The target is the metazoan small nuclear ribonucleoprotein E.

Target sequence: MASKSFSGRKLMVQPINLIFRFVQNKTRVQIWLYEDTTTRLEGIITGFDEYMNLVLKDTEEINLTNNERNSFGRLMLKGENVTVIMKCPRPEED

Starting nanobody, numbered sequentially along the chain: QVQLQESGGGLVQPGGSLRLSCAASGTLSSIYRVGWYRQAPGKERELVASISRSGRTLYAESVEGRFTISRDNVKNTLYLQMNSLKPEDTAMYYCRDSLATSWGQGTQVTVSS

Here is the predicted structure of the unmutated complex.
Amino acid sequence: MASKSFSGRKLMVQPINLIFRFVQNKTRVQIWLYEDTTTRLEGIITGFDEYMNLVLKDTEEINLTNNERNSFGRLMLKGENVTVIMKCPRPEED
Amino acid sequence: QVQLQESGGGLVQPGGSLRLSCAASGTLSSIYRVGWYRQAPGKERELVASISRSGRTLYAESVEGRFTISRDNVKNTLYLQMNSLKPEDTAMYYCRDSLATSWGQGTQVTVSS
């Protein structure tokens, strides 16, 4: 799991279990790329394997320097590219 | 800021190949991620492929196995080798780095029988 730390106590959550729940719930996730501080991906994970390779749909590339978004569609993403996977909050809930 | 200029587009039959080039005005190795994007008339611009400074690649599923992105830091050039072209690949193709604030003129790829 690209991890979340809990203050004062560390709980190790199996990354596969978290990814499985994202797939089940069709959760839109934000994905941080290895050694890239300027670009992130957002999308819905539709499949994964034991090596954390992912299949995404409705994928967008997000440019953090100017907030541009570019459509990607479906993407096969090798796990070696991934450093963080996190739930993407829905905008209307604030 | 590095400026990027696209070239290599053209008219090709289905199943054909083209190699697009993207020449950089500065040092390409200073740019962490660069990519090829395309836009067909009436459609949103979409990412086709990108490559990191260390050579890690991403591909849209629609082009996986057919297109290959590469970068040559000595020649300051980004390439997109496009094989097994299909009519749905018809679009204006752009190269762009993650720090750019504008798009270039692009290079037109047309695949028709």

All structures here are modeled, so read every effect on binding as a prediction rather than a measurement.

## Candidate 1: positions 32 and 58

Changing binder tyrosine 32 to threonine and leucine 58 to isoleucine seems to enhance predicted affinity. In CDR1, Tyr32 only grazes target Glu35, whereas Thr32 rests against target Asp36. In CDR2, Leu58 contacts target Asn81, while Ile58 also reaches Leu33, Phe72, Leu75 and Leu77. This hydrophobic patch plausibly suits a compact, branched side chain, though neither substitution is tested alone. Both enter the baseline, the best design so far.

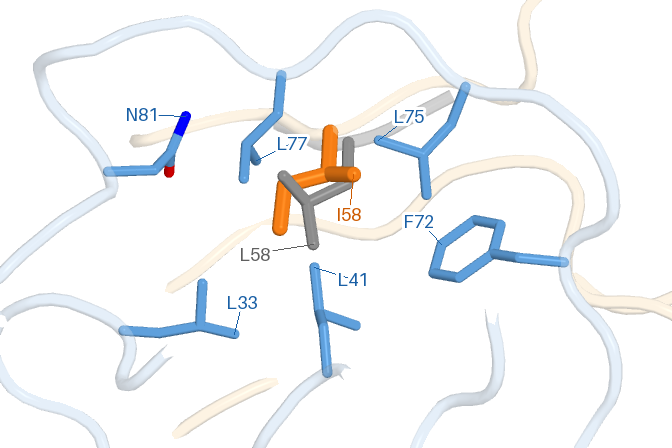
Leucine 58 to isoleucine near target Leu33, Phe72, Leu75, Leu77 and Asn81, with the old side chain gray, the new one orange and target residues blue. Throughout, dashed lines are the polar contacts of just the one model drawn; the text follows the consensus of the predictions, so the two can differ.

## Candidate 2: position 50

If the binder is edited from serine 50 to threonine, it is predicted to bind more strongly. Ser50, in CDR2, has no consistent target contact. Thr50 just brushes target Glu61, and binder Thr32 loses its contact with target Asp36. The extra methyl group may fill a little space, but the contacts hardly explain the gain. Thr50 joins the baseline.

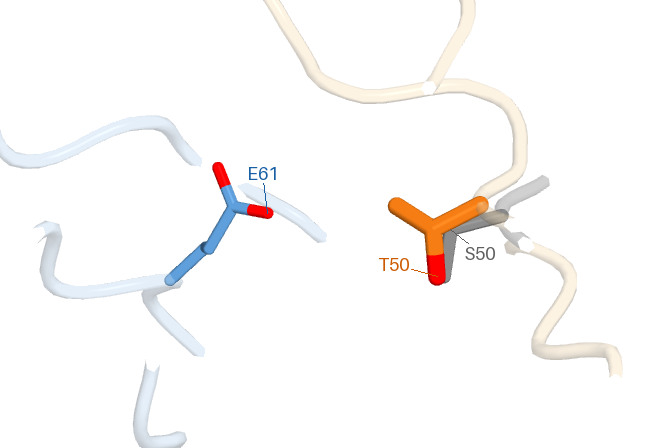
Serine 50 to threonine beside target Glu61.

## Candidate 3: position 96

Carrying arginine 96 to histidine, the binder is impaired in predicted binding relative to the baseline. Arg96, in CDR3, forms a salt bridge with target Glu68. Histidine, shorter and mostly uncharged, finds no lasting partner, and binder Ser98 also loses its hydrogen bond to target Thr38. New contacts with target Asp36 and Met76 apparently cannot compensate, so Arg96 stays.

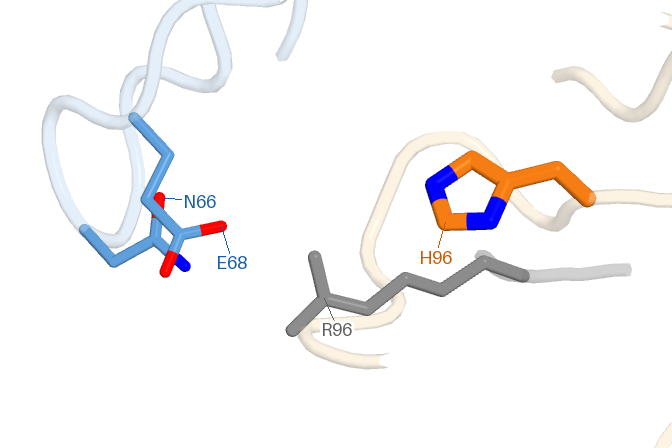
Arginine 96 to histidine near target Asn66 and Glu68.

## Candidate 4: position 33

All told, the arginine 33 to serine variant is predicted to bind about as well as the baseline. Arg33, in CDR1, makes a salt bridge with target Asp36, while serine merely skims Asp36, Thr38 and Thr39. Elsewhere, binder Thr50 gains contact with target Phe72, and binder Arg56 loses a hydrogen bond to the target's Glu80 backbone. The bridge looks dispensable, perhaps because water competes for both charges. The baseline keeps Arg33.

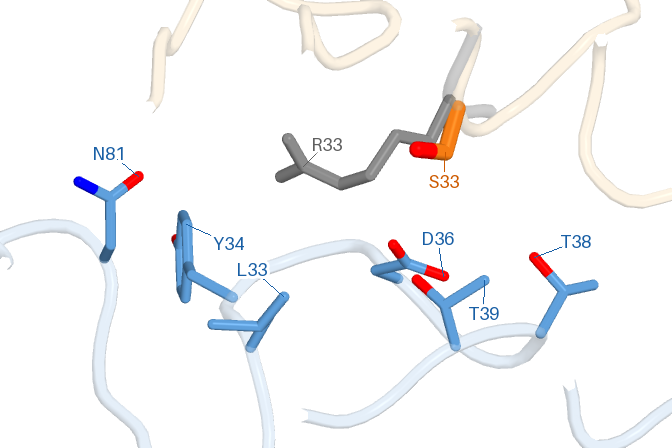
Arginine 33 to serine near target Asp36, Thr38 and Thr39.

## Candidate 5: positions 32, 58 and 98

Change threonine 32 to phenylalanine, isoleucine 58 to arginine and serine 98 to leucine, and the binder ends up far weaker in the prediction. The variant cannot be placed reliably on the target, so its contacts are unknown. Arginine would bring charge into the hydrophobic patch, and leucine cannot make Ser98's side-chain hydrogen bond to target Thr38. Either could hurt, as could the bulkier Phe32. All three are discarded.

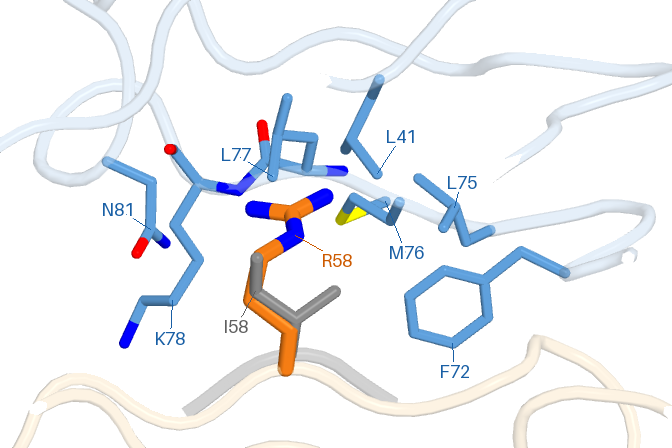
Isoleucine 58 to arginine, laid onto the baseline's pose, near target Phe72, Leu75, Leu77 and Asn81.

## Candidate 6: position 58

Changing isoleucine 58 to phenylalanine seems to diminish predicted affinity sharply. The ring keeps contact with target Leu33, Leu77 and Asn81 but loses Phe72, while binder Tyr59 gains a backbone hydrogen bond with target Met76. Both side chains are hydrophobic, so the likely problem is size or shape. Ile58 remains.

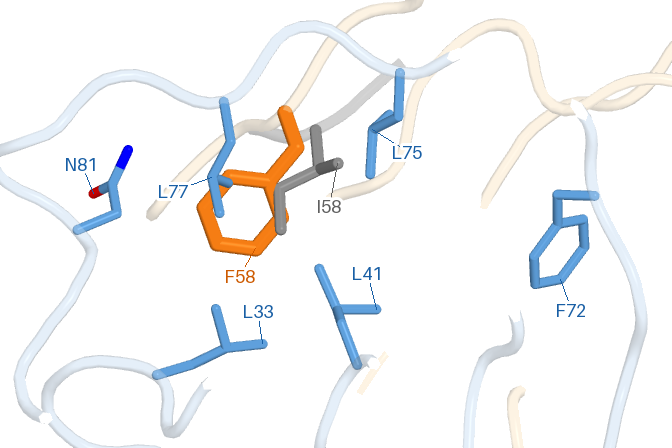
Isoleucine 58 to phenylalanine among target Leu33, Phe72, Leu77 and Asn81.

## Candidate 7: position 98

If serine 98 is changed to isoleucine, the binder is expected to bind much less strongly. Ser98, in CDR3, hydrogen-bonds to target Thr38 and, through its backbone, to target Asn63. Isoleucine gives up both bonds and leans on target Thr39 and Glu61. A bulky nonpolar group probably keeps the loop from settling against this polar surface, despite new binder contacts with target Met76. The baseline is unchanged.

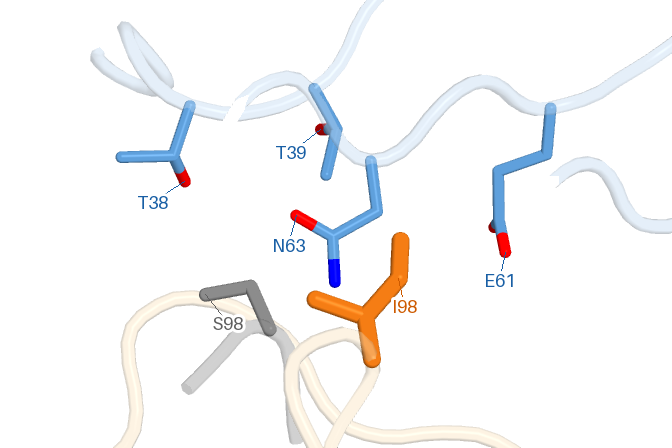
Serine 98 to isoleucine near target Thr38, Thr39, Glu61 and Asn63.

## Candidate 8: position 56

With arginine 56 changed to tryptophan, the binder's modeled binding falls far below the baseline's. Arg56, in CDR2, lies against target Tyr34 and hydrogen-bonds to the backbone of target Glu80. Tryptophan touches Tyr34, Glu80 and Asn81 but lacks that bond, and binder Ile58 loses target Asn81. The ring seems a poor replacement for a flexible, positive side chain beside an acidic residue, and Arg56 is retained.

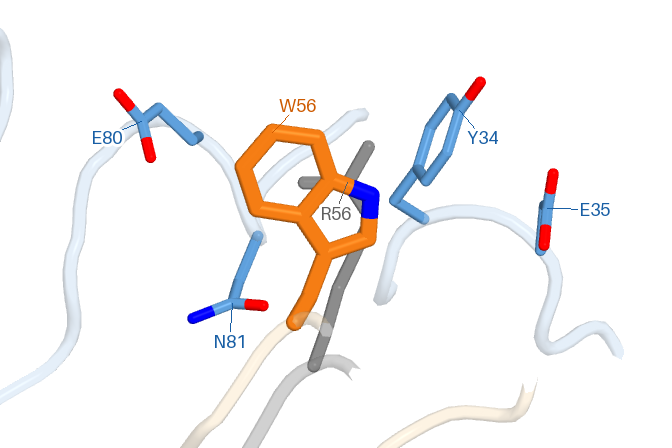
Arginine 56 to tryptophan near target Tyr34, Glu80 and Asn81.

## Candidate 9: position 57

Overall, the threonine 57 to proline variant is predicted to bind more strongly. Either residue makes only glancing contact with target Asn81. Binder Thr32 regains target Asp36, and binder Arg56 trades its hydrogen bond to target Glu80 for close contact. Proline restricts the backbone and may steady CDR2 between Arg56 and Ile58, although the contacts do not establish this. Pro57 is carried forward.

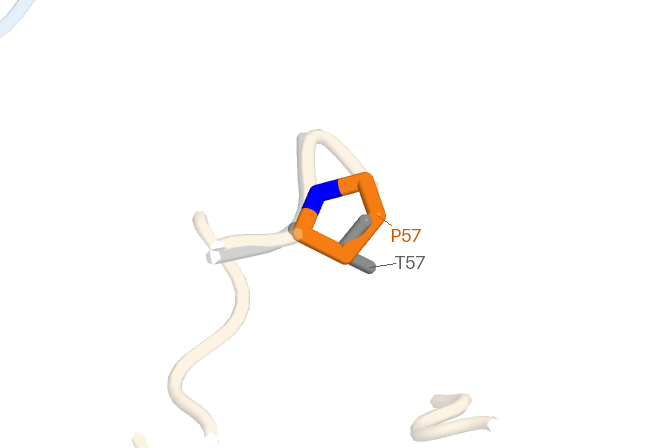
Threonine 57 to proline, with no target residue close enough to draw.

## Candidate 10: positions 59, 98 and 99

Make the substitutions tyrosine 59 to phenylalanine, serine 98 to glycine and leucine 99 to serine, and the result is a stronger predicted binder. Position 59, in CDR2, stays at the fringe of target Phe72 and Leu75. Gly98 gives up the hydrogen bonds to target Thr38 and Thr65, but its backbone keeps Asn63 and adds Asn66. Where Leu99 only grazes the target, Ser99 hydrogen-bonds to Asn63 and sits against Thr65.

In the framework, binder Leu47 gains target Asn70, while binder Tyr37 loses its hydrogen bond to target Glu61. Small residues may let CDR3 lie closer to the target, but no single substitution can take the credit. All three enter the baseline.

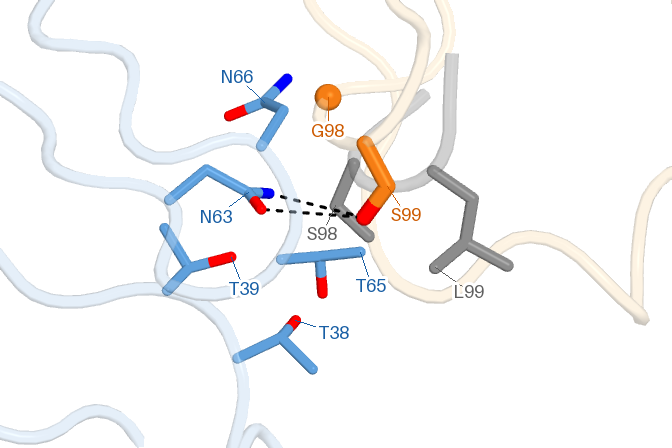
Serine 98 to glycine and leucine 99 to serine near target Thr38, Asn63, Thr65 and Asn66.

## Candidate 11: position 54

Changing serine 54 to phenylalanine seems to leave predicted affinity essentially intact. Ser54, in CDR2, scarcely reaches target Glu35, while the ring rests against it. A charged residue offers little hydrophobic surface, which may be why the added contact brings no clear benefit. The baseline keeps Ser54.

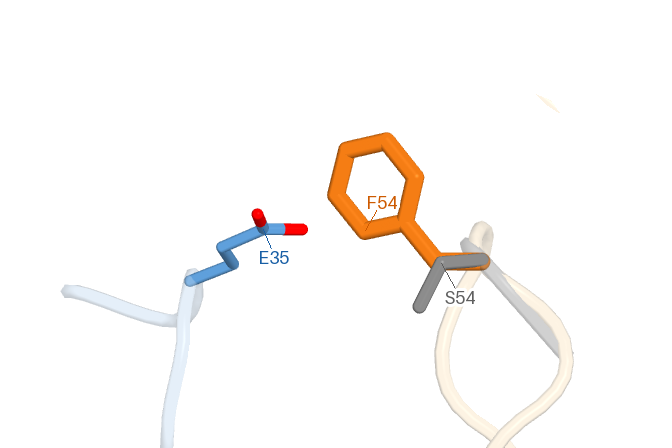
Serine 54 to phenylalanine beside target Glu35.

## Candidate 12: position 58

If isoleucine 58 becomes tryptophan, the binder is predicted to bind far less strongly. Ile58 nestles against target Leu33, Phe72, Leu75 and Leu77, whereas the variant has no trustworthy bound arrangement. Together with the phenylalanine result, this suggests that the patch accommodates aromatic rings poorly. Ile58 stays.

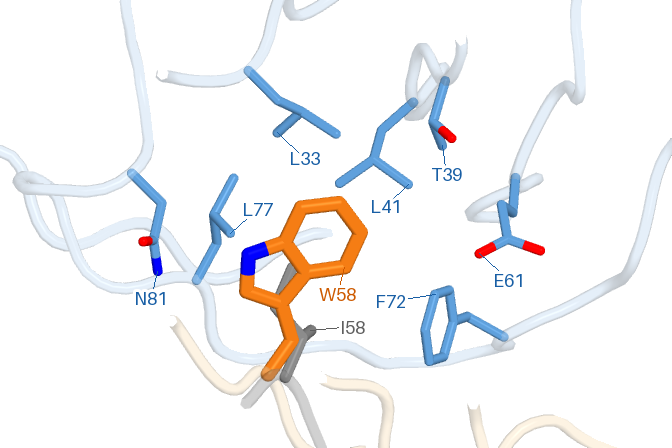
Isoleucine 58 to tryptophan near target Leu33, Phe72, Leu77 and Asn81.

## Candidate 13: positions 28 and 34

Carrying leucine 28 to isoleucine and valine 34 to isoleucine, the binder is weaker than the baseline in computed binding. Neither CDR1 position holds a target contact before or after. Other binder residues even gain contacts with target Glu35 and Met76, so the interface does not explain the loss. Altered packing within the nanobody is one possibility. Neither substitution is kept.

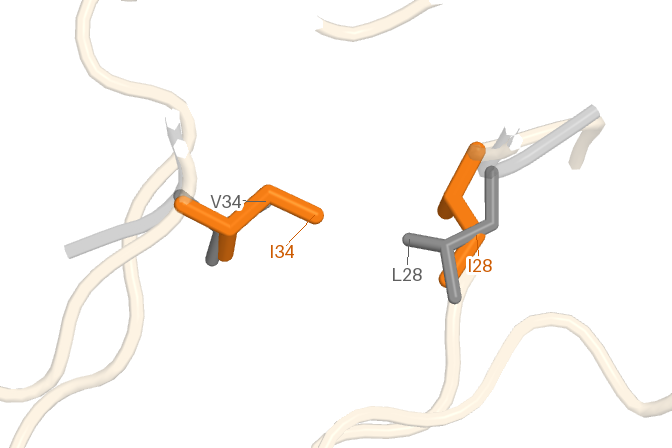
Leucine 28 to isoleucine and valine 34 to isoleucine, with no target residue close enough to draw.

## Candidate 14: positions 98 and 99

All told, the variant with glycine 98 to leucine and serine 99 to phenylalanine binds much more weakly in the model. Leu98 touches target Thr38 and keeps the backbone bond to Asn63 but loses the one to Asn66. Phe99 still meets target Thr65 but cannot make serine's bond to Asn63. Binder Ala100 also loses its backbone bond to target Asn66. Added bulk probably disrupts this network, though the two effects cannot be separated. Both are dropped.

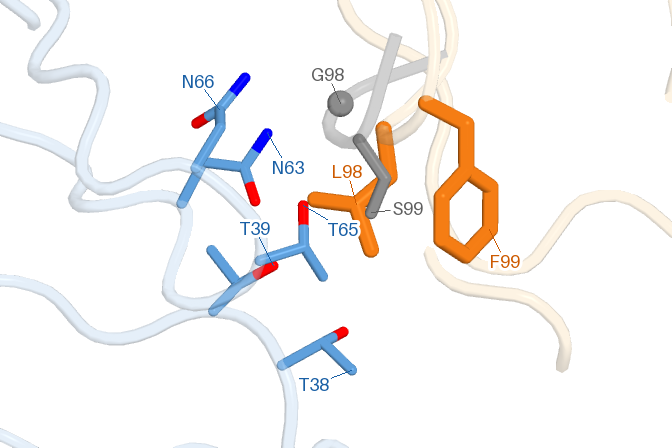
Glycine 98 to leucine and serine 99 to phenylalanine near target Thr38, Asn63, Thr65 and Asn66.

## Candidate 15: positions 56 and 96

Change arginine 56 to asparagine and arginine 96 to leucine, and the binder ends up with far weaker predicted binding. In the current baseline, Arg56 contacts target Tyr34 and forms a salt bridge with Glu80, while Arg96 pairs with target Glu68. Asn56 touches only target Asn81, Leu96 has no stable contact, and several framework contacts shift. Losing both charge pairs is the likely cause, in unknown proportions. Both arginines remain.

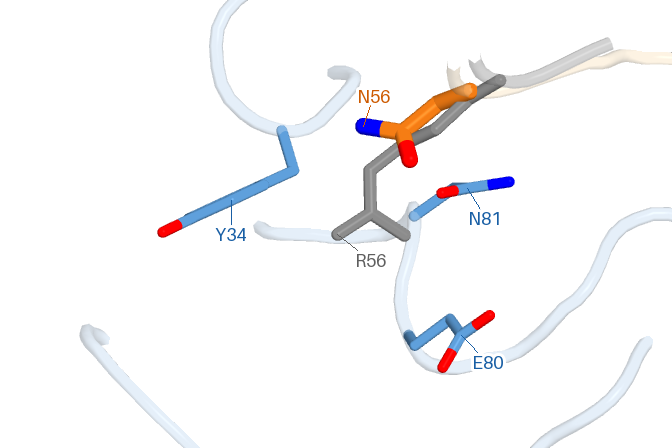
Arginine 56 to asparagine near target Tyr34, Glu80 and Asn81.

## Candidate 16: positions 56 and 99

Changing arginine 56 to isoleucine and serine 99 to asparagine seems to reduce predicted affinity greatly. Asn99 preserves serine's contacts with target Asn63 and Thr65. Ile56 keeps target Tyr34 but loses the Glu80 salt bridge. That points toward position 56, as the tryptophan result does, although a cost from Asn99 cannot be excluded. Neither is adopted.

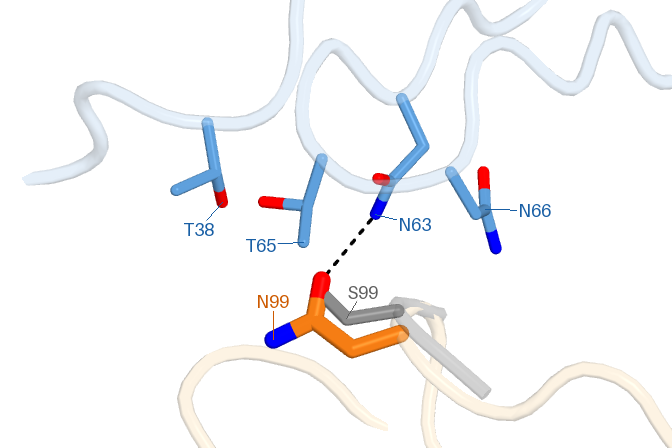
Serine 99 to asparagine near target Asn63, Thr65 and Asn66.

## The final design

The best design is candidate 10, carrying Thr32, Thr50, Pro57, Ile58, Phe59, Gly98 and Ser99. It is predicted to bind far more strongly than the starting nanobody, with a confidently modeled interface.

Final sequence: QVQLQESGGGLVQPGGSLRLSCAASGTLSSITRVGWYRQAPGKERELVATISRSGRPIFAESVEGRFTISRDNVKNTLYLQMNSLKPEDTAMYYCRDGSATSWGQGTQVTVSS

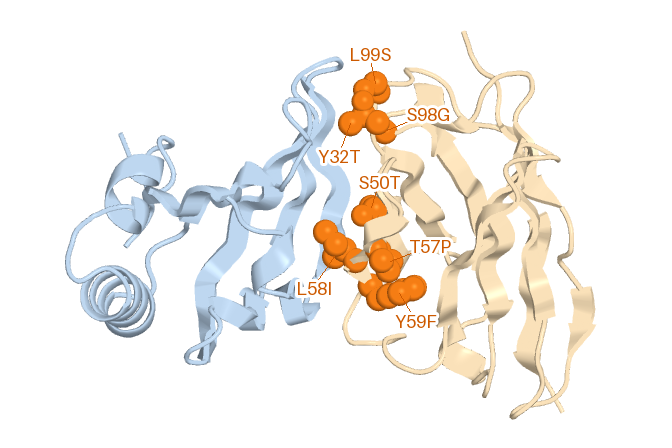
The final complex, with the target pale blue, the binder pale orange and side chains that differ from the start as orange spheres.

The predictions favor a compact, branched hydrophobic residue at binder position 58, fitted against target Leu33, Phe72, Leu75 and Leu77. They favor arginines at 56 and 96, facing target Glu80 and Glu68, and small residues at 98 and 99 that let CDR3 hydrogen-bond to target Asn63 and Asn66. Threonine at 50 and proline at 57 each help, for less certain reasons. The framework contributes too, although it is never varied: binder Leu47 and Ala60 meet target Phe72, and binder Glu61 pairs with target Arg74.

Binder positions 33 and 54 tolerate the substitutions tried. The predictions argue against aromatic rings at 58, bulky hydrophobic residues at 98, and giving up either Arg56 or Arg96.